# Fitting a helical minibinder to a PEP-CTERM protein

How does a helix grip a surface made mostly of strands? The backbone groups on both sides are largely occupied, so side chains must do the work, and at this site they meet a mixture of oily and polar neighbours. Our target is a PEP-CTERM protein-sorting domain-containing protein from Pseudomonadota, and our binder has 92 residues.

The target: MLQNIKLKLVAAAALLFSSTAFAGFGNFPGDGSVGNPYELGNIGPTPTTLSALLIGSTGSSFEEYANFTIPTFSSTTGSASTLFLSLGGFVVNDITGFAVEVWNNTHPNGTTLIASFTDDGLTHSLGDLLPGQYHLDISGTFGANLGQYSVSLQALPVPEPETYAMLLAGLGLVGFSARKRKFA

The starting binder: DKNDFKQRKIFLRTVKTFLKNMEDQNGFDDEDLQEGFEKFMAKVEDILKELEENEDGDEEKREKIEEKIKDLVEDLIKFLRKVQEWRKRNRQ

Folding the sequences together gives this model.
């Protein structure tokens, strides 16, 4: 009985710490939580950048979510960075172990991990993505009581090889605007 | 140590910009949050002014300003927690 009580108290404290230990403040609607992901909207040729400030406890972890839409079959890329800031040896802002995962469908309905990348500042290919909904799973560890990250996405429309081959002549691209094909 | 003062100014200005953008996008449609935001921003401005007036100051003055910035970081975290609580109450 005492062991079960101690185990339940530890589990309850961990749950409370995990659920209330951090908060995200991004530049898009939502707060990044599982119940209220950031909503990035349509991703296109102009880069979309999610920037977020986080508060939490040093050494604890965070996980945030963002939904986005690819409106047109697109060659898609992503990149990320985090901020490290120290004031006279006092670490103000730090995220370690930062990672971004890209999934199909809005959270939590993802079934396929499409890509992952870190805060290395480099552009990473996410592949040619079909029109549809996707989400980011963004995670890391607080190296201070503040954290800051940015994640950028860009999608450049491209022709669909299989659709083109199947829709030759009579099945064509009826209903698609001229914008979709000429300038991507 | 002049570089340290520059980095402190950059940090404080970045915090101002981020909070101001947050106010502009979502608004603090709550009197207590708006008052807290304004008091916090006044503190930031005071510390920025002190940094500018003491750019050539001695080590003791630099350490005192650094302590004020550390206290400001604690105040920032507390304020953002209040914003989080307000948003949870008003999301529904």
């Amino acid at each position: 009985m005492l062991q079960n009580i101690k185990l339940k108290l530890v589990a309850a404290a961990a749950l409370l710490f995990s659920s209330t230990a951090f908060a995200g403040f991004g530049n898009f609607p939502g707060d990044g939580s599982v119940g209220n992901p950031y909503e990035l909207g349509n991703i296109g040729p102009t880069p979309t950048t999610l920037s977020a400030l986080l508060i939490g406890s040093t050494g604890s972890s965070f996980e945030e979510y963002a939904n986005f839409t690819i409106p047109t079959f697109s060659s898609t890329t992503g990149s990320a960075s985090t901020l490290f800031l120290s004031l006279g040896g006092f670490v103000v802002n730090d995220i370690t172990g930062f990672a971004v995962e890209v999934w199909n469908n809005t959270h939590p309905n993802g079934t396929t991990l499409i890509a992952s990348f870190t805060d290395d500042g480099l552009t990473h290919s996410l592949g040619d993505l079909l029109p549809g909904q996707y989400h980011l799973d963004i995670s890391g560890t607080f190296g201070a009581n503040l954290g800051q990250y940015s994640v950028s996405l860009q999608a450049l429309p491209v022709p669909e090889p299989e659709t083109y081959a199947m829709l030759l002549a009579g099945l064509g691209l009826v209903g698609f605007s001229a914008r979709k094909r000429k300038f991507a | 140590d002049k570089n340290d003062f520059k980095q402190r100014k950059i940090f404080l200005r970045t915090v101002k910009t981020f909070l101001k953008n947050m106010e502009d996008q979502n608004g603090f449609d709550d009197e207590d949050l708006q008052e807290g935001f304004e008091k916090f921003m006044a503190k930031v401005e005071d510390i920025l002014k002190e940094l500018e007036e003491n750019e050539d100051g001695d080590e003791e003055k630099r350490e005192k300003i650094e302590e004020k910035i550390k206290d400001l970081v604690e105040d920032l975290i507390k304020f953002l927690r209040k914003v989080q609580e307000w948003r949870k109450r008003n999301r529904q």

Every structure and every shift in binding here comes from computation, not measurement. Each trial makes one change to the current lead, the best design so far.

## Helix 3 and the tail

We begin with leucine 80 to glutamate. In the binder's third helix, this leucine rests against the target's Phe25 and Ile55. The change is predicted to disfavor complex formation. Glutamate reaches the same partners, but probably pays for holding a charge among them. Nearby, binder Leu76 gains target Ile55, while binder Ile77 loses target Leu146.

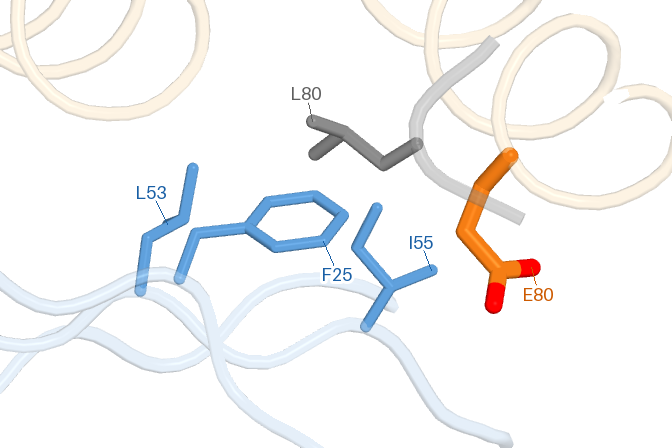
Leucine 80 (gray) to glutamate (orange), with target Phe25, Leu53 and Ile55 in blue. Here and below, any dashes link polar atoms that lie close in one sampled model; the text counts only contacts that most of the models share.

Next comes arginine 91 to proline, in the binder's tail loop, where arginine forms a salt bridge with target Asp31. According to the structural model, binding is about the same, so the current lead stays. Proline finds no lasting partner, while binder Gln84 picks up target Ile55. The bridge seems dispensable.

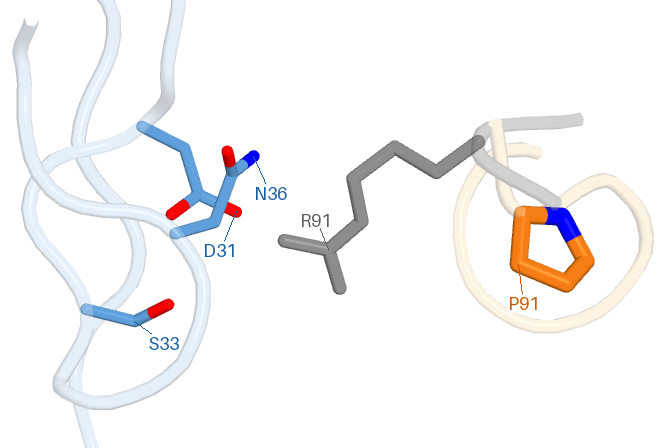
Arginine 91 to proline, with target Asp31, Ser33 and Asn36.

## Across helices 1 and 3

Now take phenylalanine 11 to tryptophan, in helix 1, where the original ring lies against target Leu85 and Val92. On assessment, this binder is predicted to perform like the current lead. Tryptophan keeps Leu85, trades Val92 for target Leu83 and hydrogen-bonds to target Gln148, apparently an even exchange.

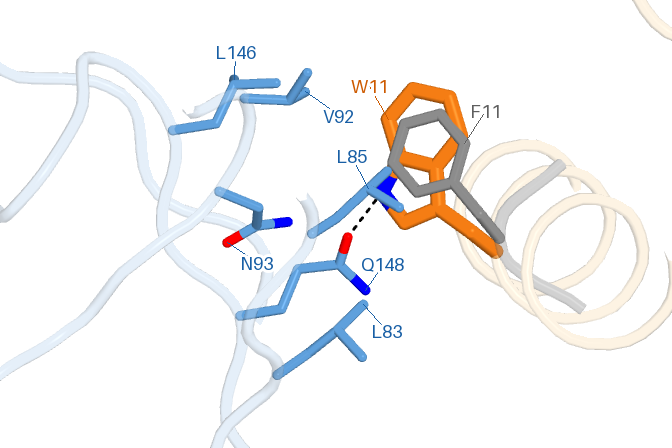
Phenylalanine 11 to tryptophan, the old binder overlaid on the new pose, with target Leu83, Leu85, Val92 and Gln148.

What about arginine 87 to tyrosine? This helix 3 arginine leans on target Phe25. Put simply, the binder is expected to stick less tightly. Tyrosine holds no steady contact, the binder shifts, and its Lys70 and Arg91 lose target Phe90 and Asp31 respectively. Perhaps a rigid ring cannot follow the path of arginine's flexible chain.

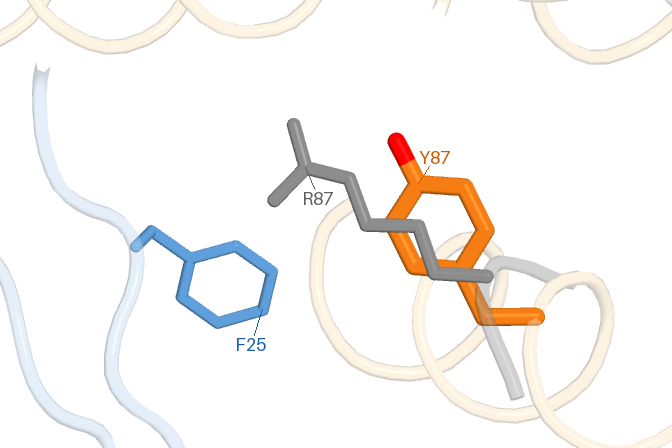
Arginine 87 to tyrosine, with target Phe25.

We return to the leucine beside target Phe25 and Ile55, with leucine 80 to alanine. By the prediction, this likely leaves complex formation unaffected. Alanine keeps both partners, binder Leu76 meets target Leu53, and binder Gln25 hydrogen-bonds to the backbone of target Phe28. Those gains may offset the missing bulk.

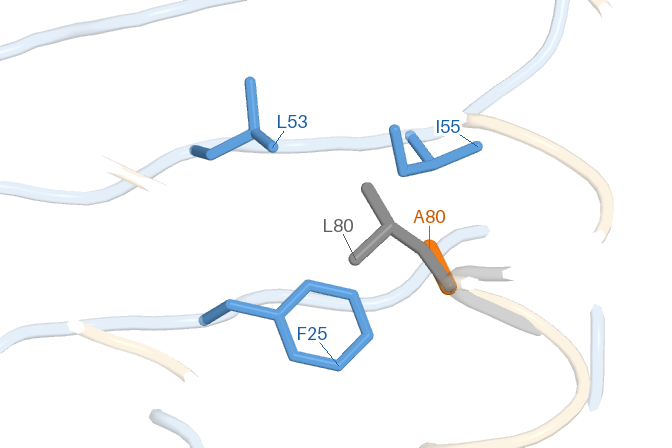
Leucine 80 to alanine, with target Phe25, Leu53 and Ile55.

One helical turn away, leucine 76 to lysine replaces a side chain touching target Leu146. In the structural model, binding decreases sharply. The binder can no longer be placed reliably, so we have no new contacts to read. A plausible cause is the cost of burying lysine's charge.

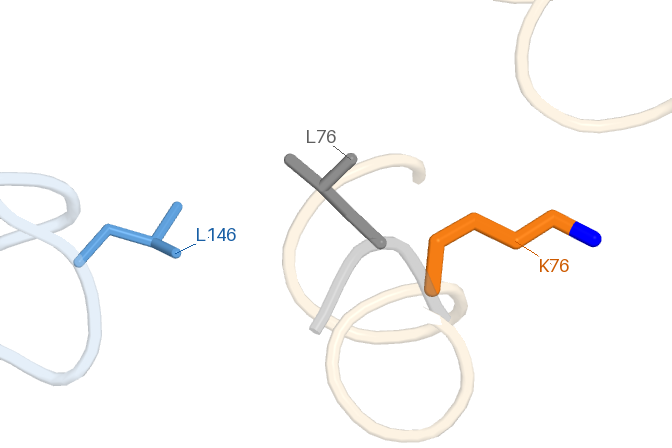
Leucine 76 to lysine, with target Leu146.

Over in helix 1, we have glutamine 25 to lysine. The glutamine only grazes target Asn27. The resulting binder is predicted to match the current lead. Lysine's contact is just as faint, which suggests that neither side chain contributes much here.

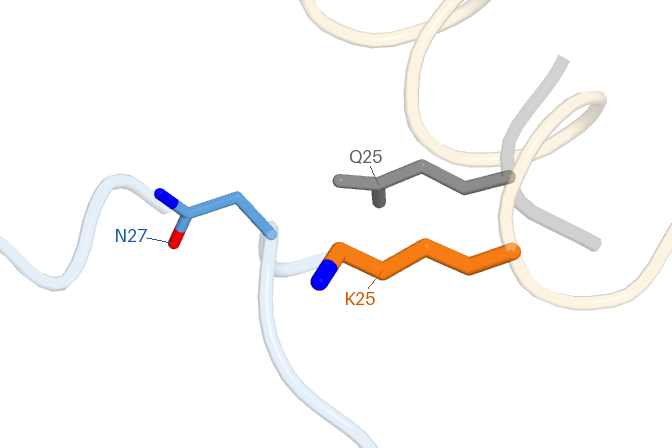
Glutamine 25 to lysine, with target Asn27.

Consider lysine 70 to aspartate, in helix 3, where lysine lies along target Phe90. In plain terms, we get a looser predicted grip. Aspartate loses that ring and merely brushes target Leu87. Lysine has a long hydrocarbon stem beneath its charge, and aspartate is probably too short and polar to replace it.

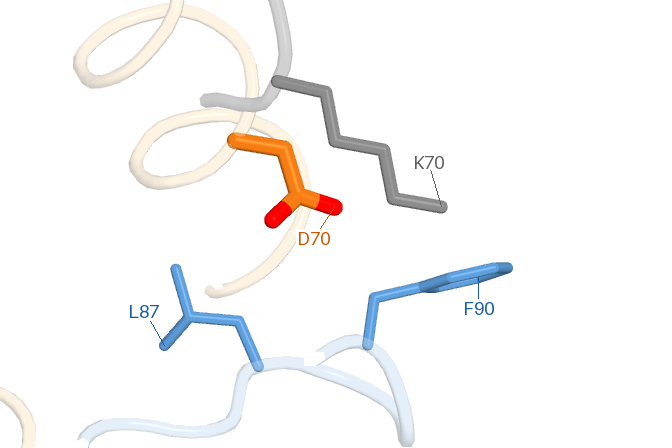
Lysine 70 to aspartate, with target Leu87 and Phe90.

Leucine 76 to tryptophan revisits the contact with target Leu146. Computed complex formation is essentially unaffected. The ring settles against target Leu53 instead, and binder Lys70 loses target Phe90. Set beside the lysine trial at position 76, this suggests that hydrophobic character matters more than exact shape.

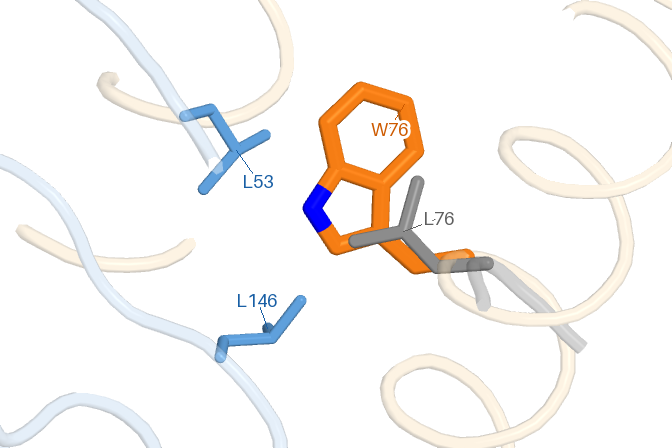
Leucine 76 to tryptophan, with target Leu53 and Leu146.

## Around the target's Phe25 and Leu53

Our current lead is still the starting design as we try leucine 80 to valine, again facing target Phe25 and Ile55. According to the model, this decreases binding. Valine retains both partners, but binder Ile77 loses target Leu146 and binder Val83 loses target Phe25. Valine branches right beside the backbone, which may disturb how the helix sits.

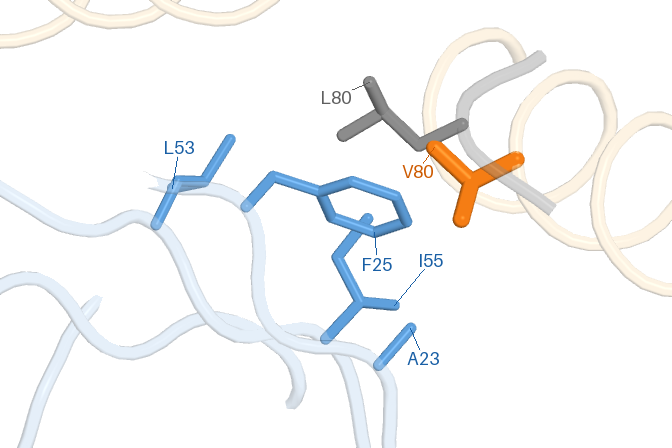
Leucine 80 to valine, with target Ala23, Phe25, Leu53 and Ile55.

Leucine 80 to isoleucine offers target Phe25 and Ile55 the same atoms, differently arranged. When assessed, this binder is predicted to underperform the current lead. Both contacts survive, yet binder Val83 again parts from Phe25. Since alanine is tolerated, the early branch that isoleucine shares with valine is a likelier cause than size.

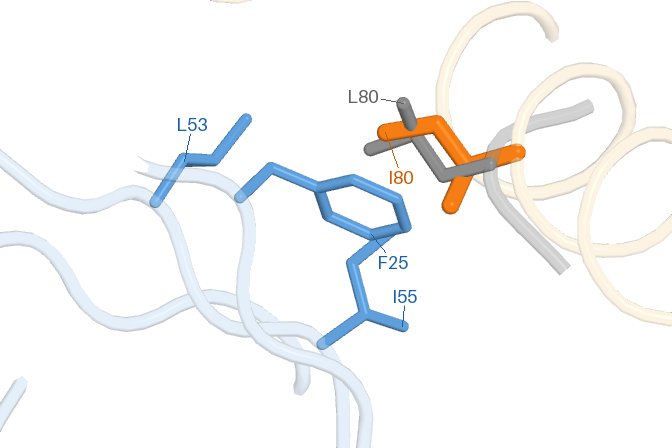
Leucine 80 to isoleucine, with target Phe25, Leu53 and Ile55.

From helix 1 comes phenylalanine 18 to tryptophan, enlarging a ring that touches target Leu53. Simply put, the modelled binder sticks less tightly. Tryptophan contacts target Phe25, Gly26, Ser51, Ala52, Leu53 and Gln148, with hydrogen bonds to the backbone at Phe25 and Ser51. Binder Asn21 also reaches target Asn27. These added contacts do not explain the result, though crowding is possible.

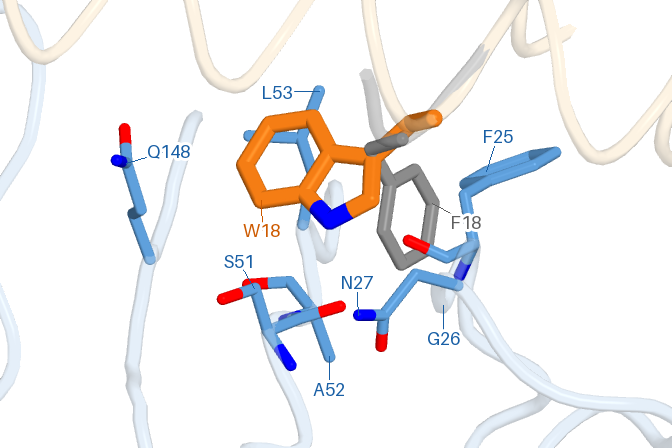
Phenylalanine 18 to tryptophan, the old binder overlaid on the new pose, with target Phe25, Gly26, Ser51, Ala52, Leu53 and Gln148.

## The rim and the centre

Further along helix 1, asparagine 26 to tyrosine replaces a residue with no stable target partner. The prediction is that this favors complex formation, and it becomes the current lead. Tyrosine has no stable partner either, although binder Arg87 now meets target Asp31. The effect may be indirect; the contacts give no clear mechanism.

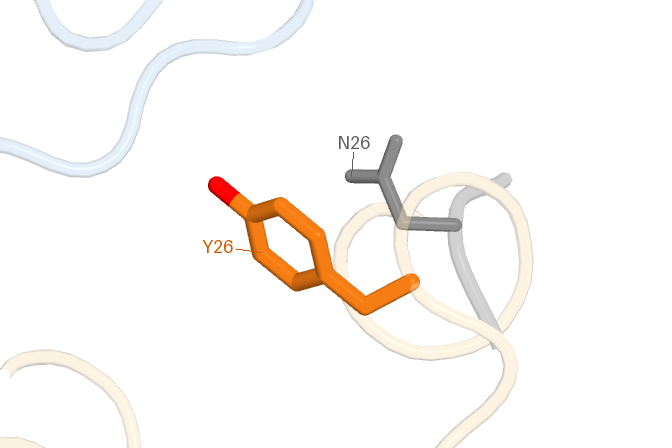
Asparagine 26 to tyrosine, with no target residue near enough to draw.

Carrying Tyr26 forward, we try leucine 80 to glutamine. The leucine now touches target Phe25, Leu53 and Ile55. The structural model shows a large decrease in binding. Glutamine keeps Phe25 and Ile55 but loses Leu53, and the binder's Lys70, Ile77 and Gln84 release target Phe90, Leu146 and Ala23 respectively. As with glutamate, a polar tip seems poorly suited to this oily patch, even without a charge.

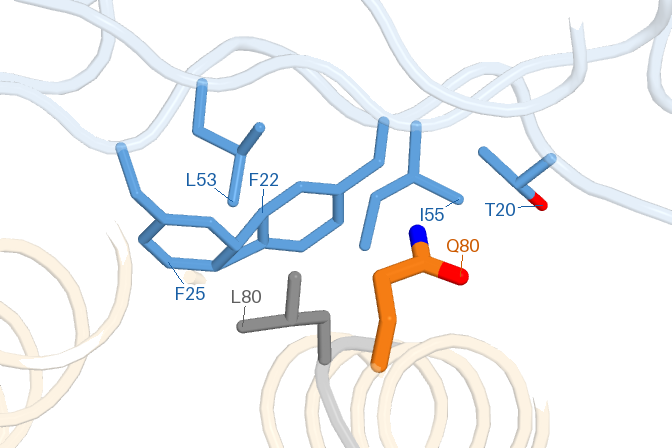
Leucine 80 to glutamine, with target Phe25, Leu53 and Ile55 among the residues drawn.

Now consider phenylalanine 18 to histidine. In the current lead, the phenylalanine sits against target Ser51, Ala52, Leu53 and Gln148. This binder is predicted to outperform the current lead, and takes its place. Histidine keeps all of those partners except Gln148. Together with the tryptophan trial, this hints that a smaller, more polar ring suits these partly polar surroundings.

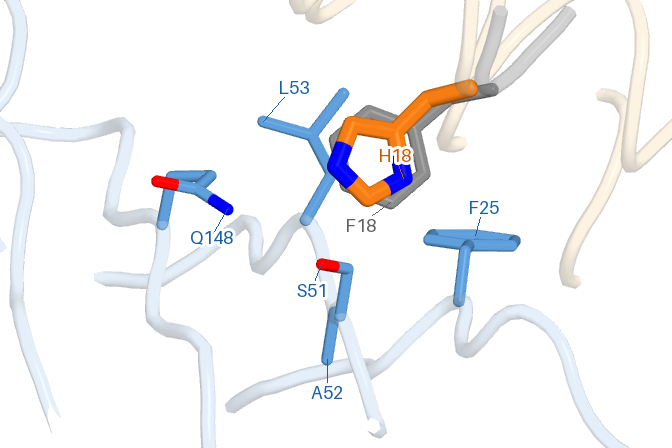
Phenylalanine 18 to histidine, with target Phe25, Ser51, Ala52, Leu53 and Gln148.

## The whole interface

The best design combines asparagine 26 to tyrosine with phenylalanine 18 to histidine. Its predicted binding is far better than the starting design's, and its interface is modelled with confidence.

Its sequence: DKNDFKQRKIFLRTVKTHLKNMEDQYGFDDEDLQEGFEKFMAKVEDILKELEENEDGDEEKREKIEEKIKDLVEDLIKFLRKVQEWRKRNRQ

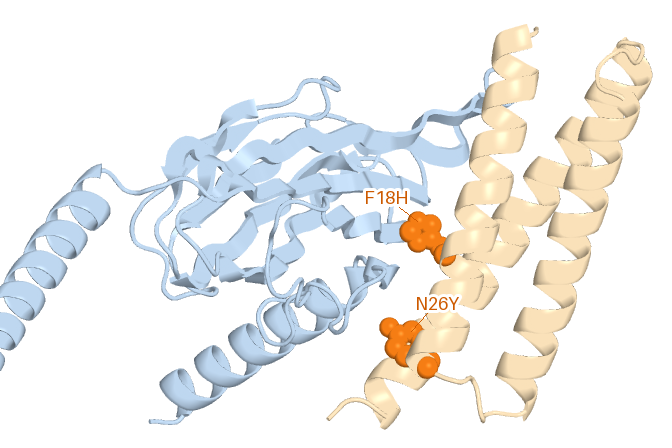
The final complex, target pale blue and binder pale orange, with the binder's His18 and Tyr26 as orange spheres.

So what does this target want? The predictions favor a nonpolar face on binder helix 3, against target Phe25, Leu53, Ile55 and Leu146. That means leucine or alanine at position 80, avoiding polar or early-branching side chains, and leucine or tryptophan at 76, avoiding lysine. On either side, they favor the binder's long Lys70 and Arg87, reaching target Phe90 and Phe25, over aspartate and tyrosine respectively.

On binder helix 1, they accept phenylalanine or tryptophan at 11 and favor tyrosine at 26, despite its lack of steady contact. At 18, facing target Ser51 through Leu53, they favor compact histidine and disfavor tryptophan, even though the larger ring touches more of the target.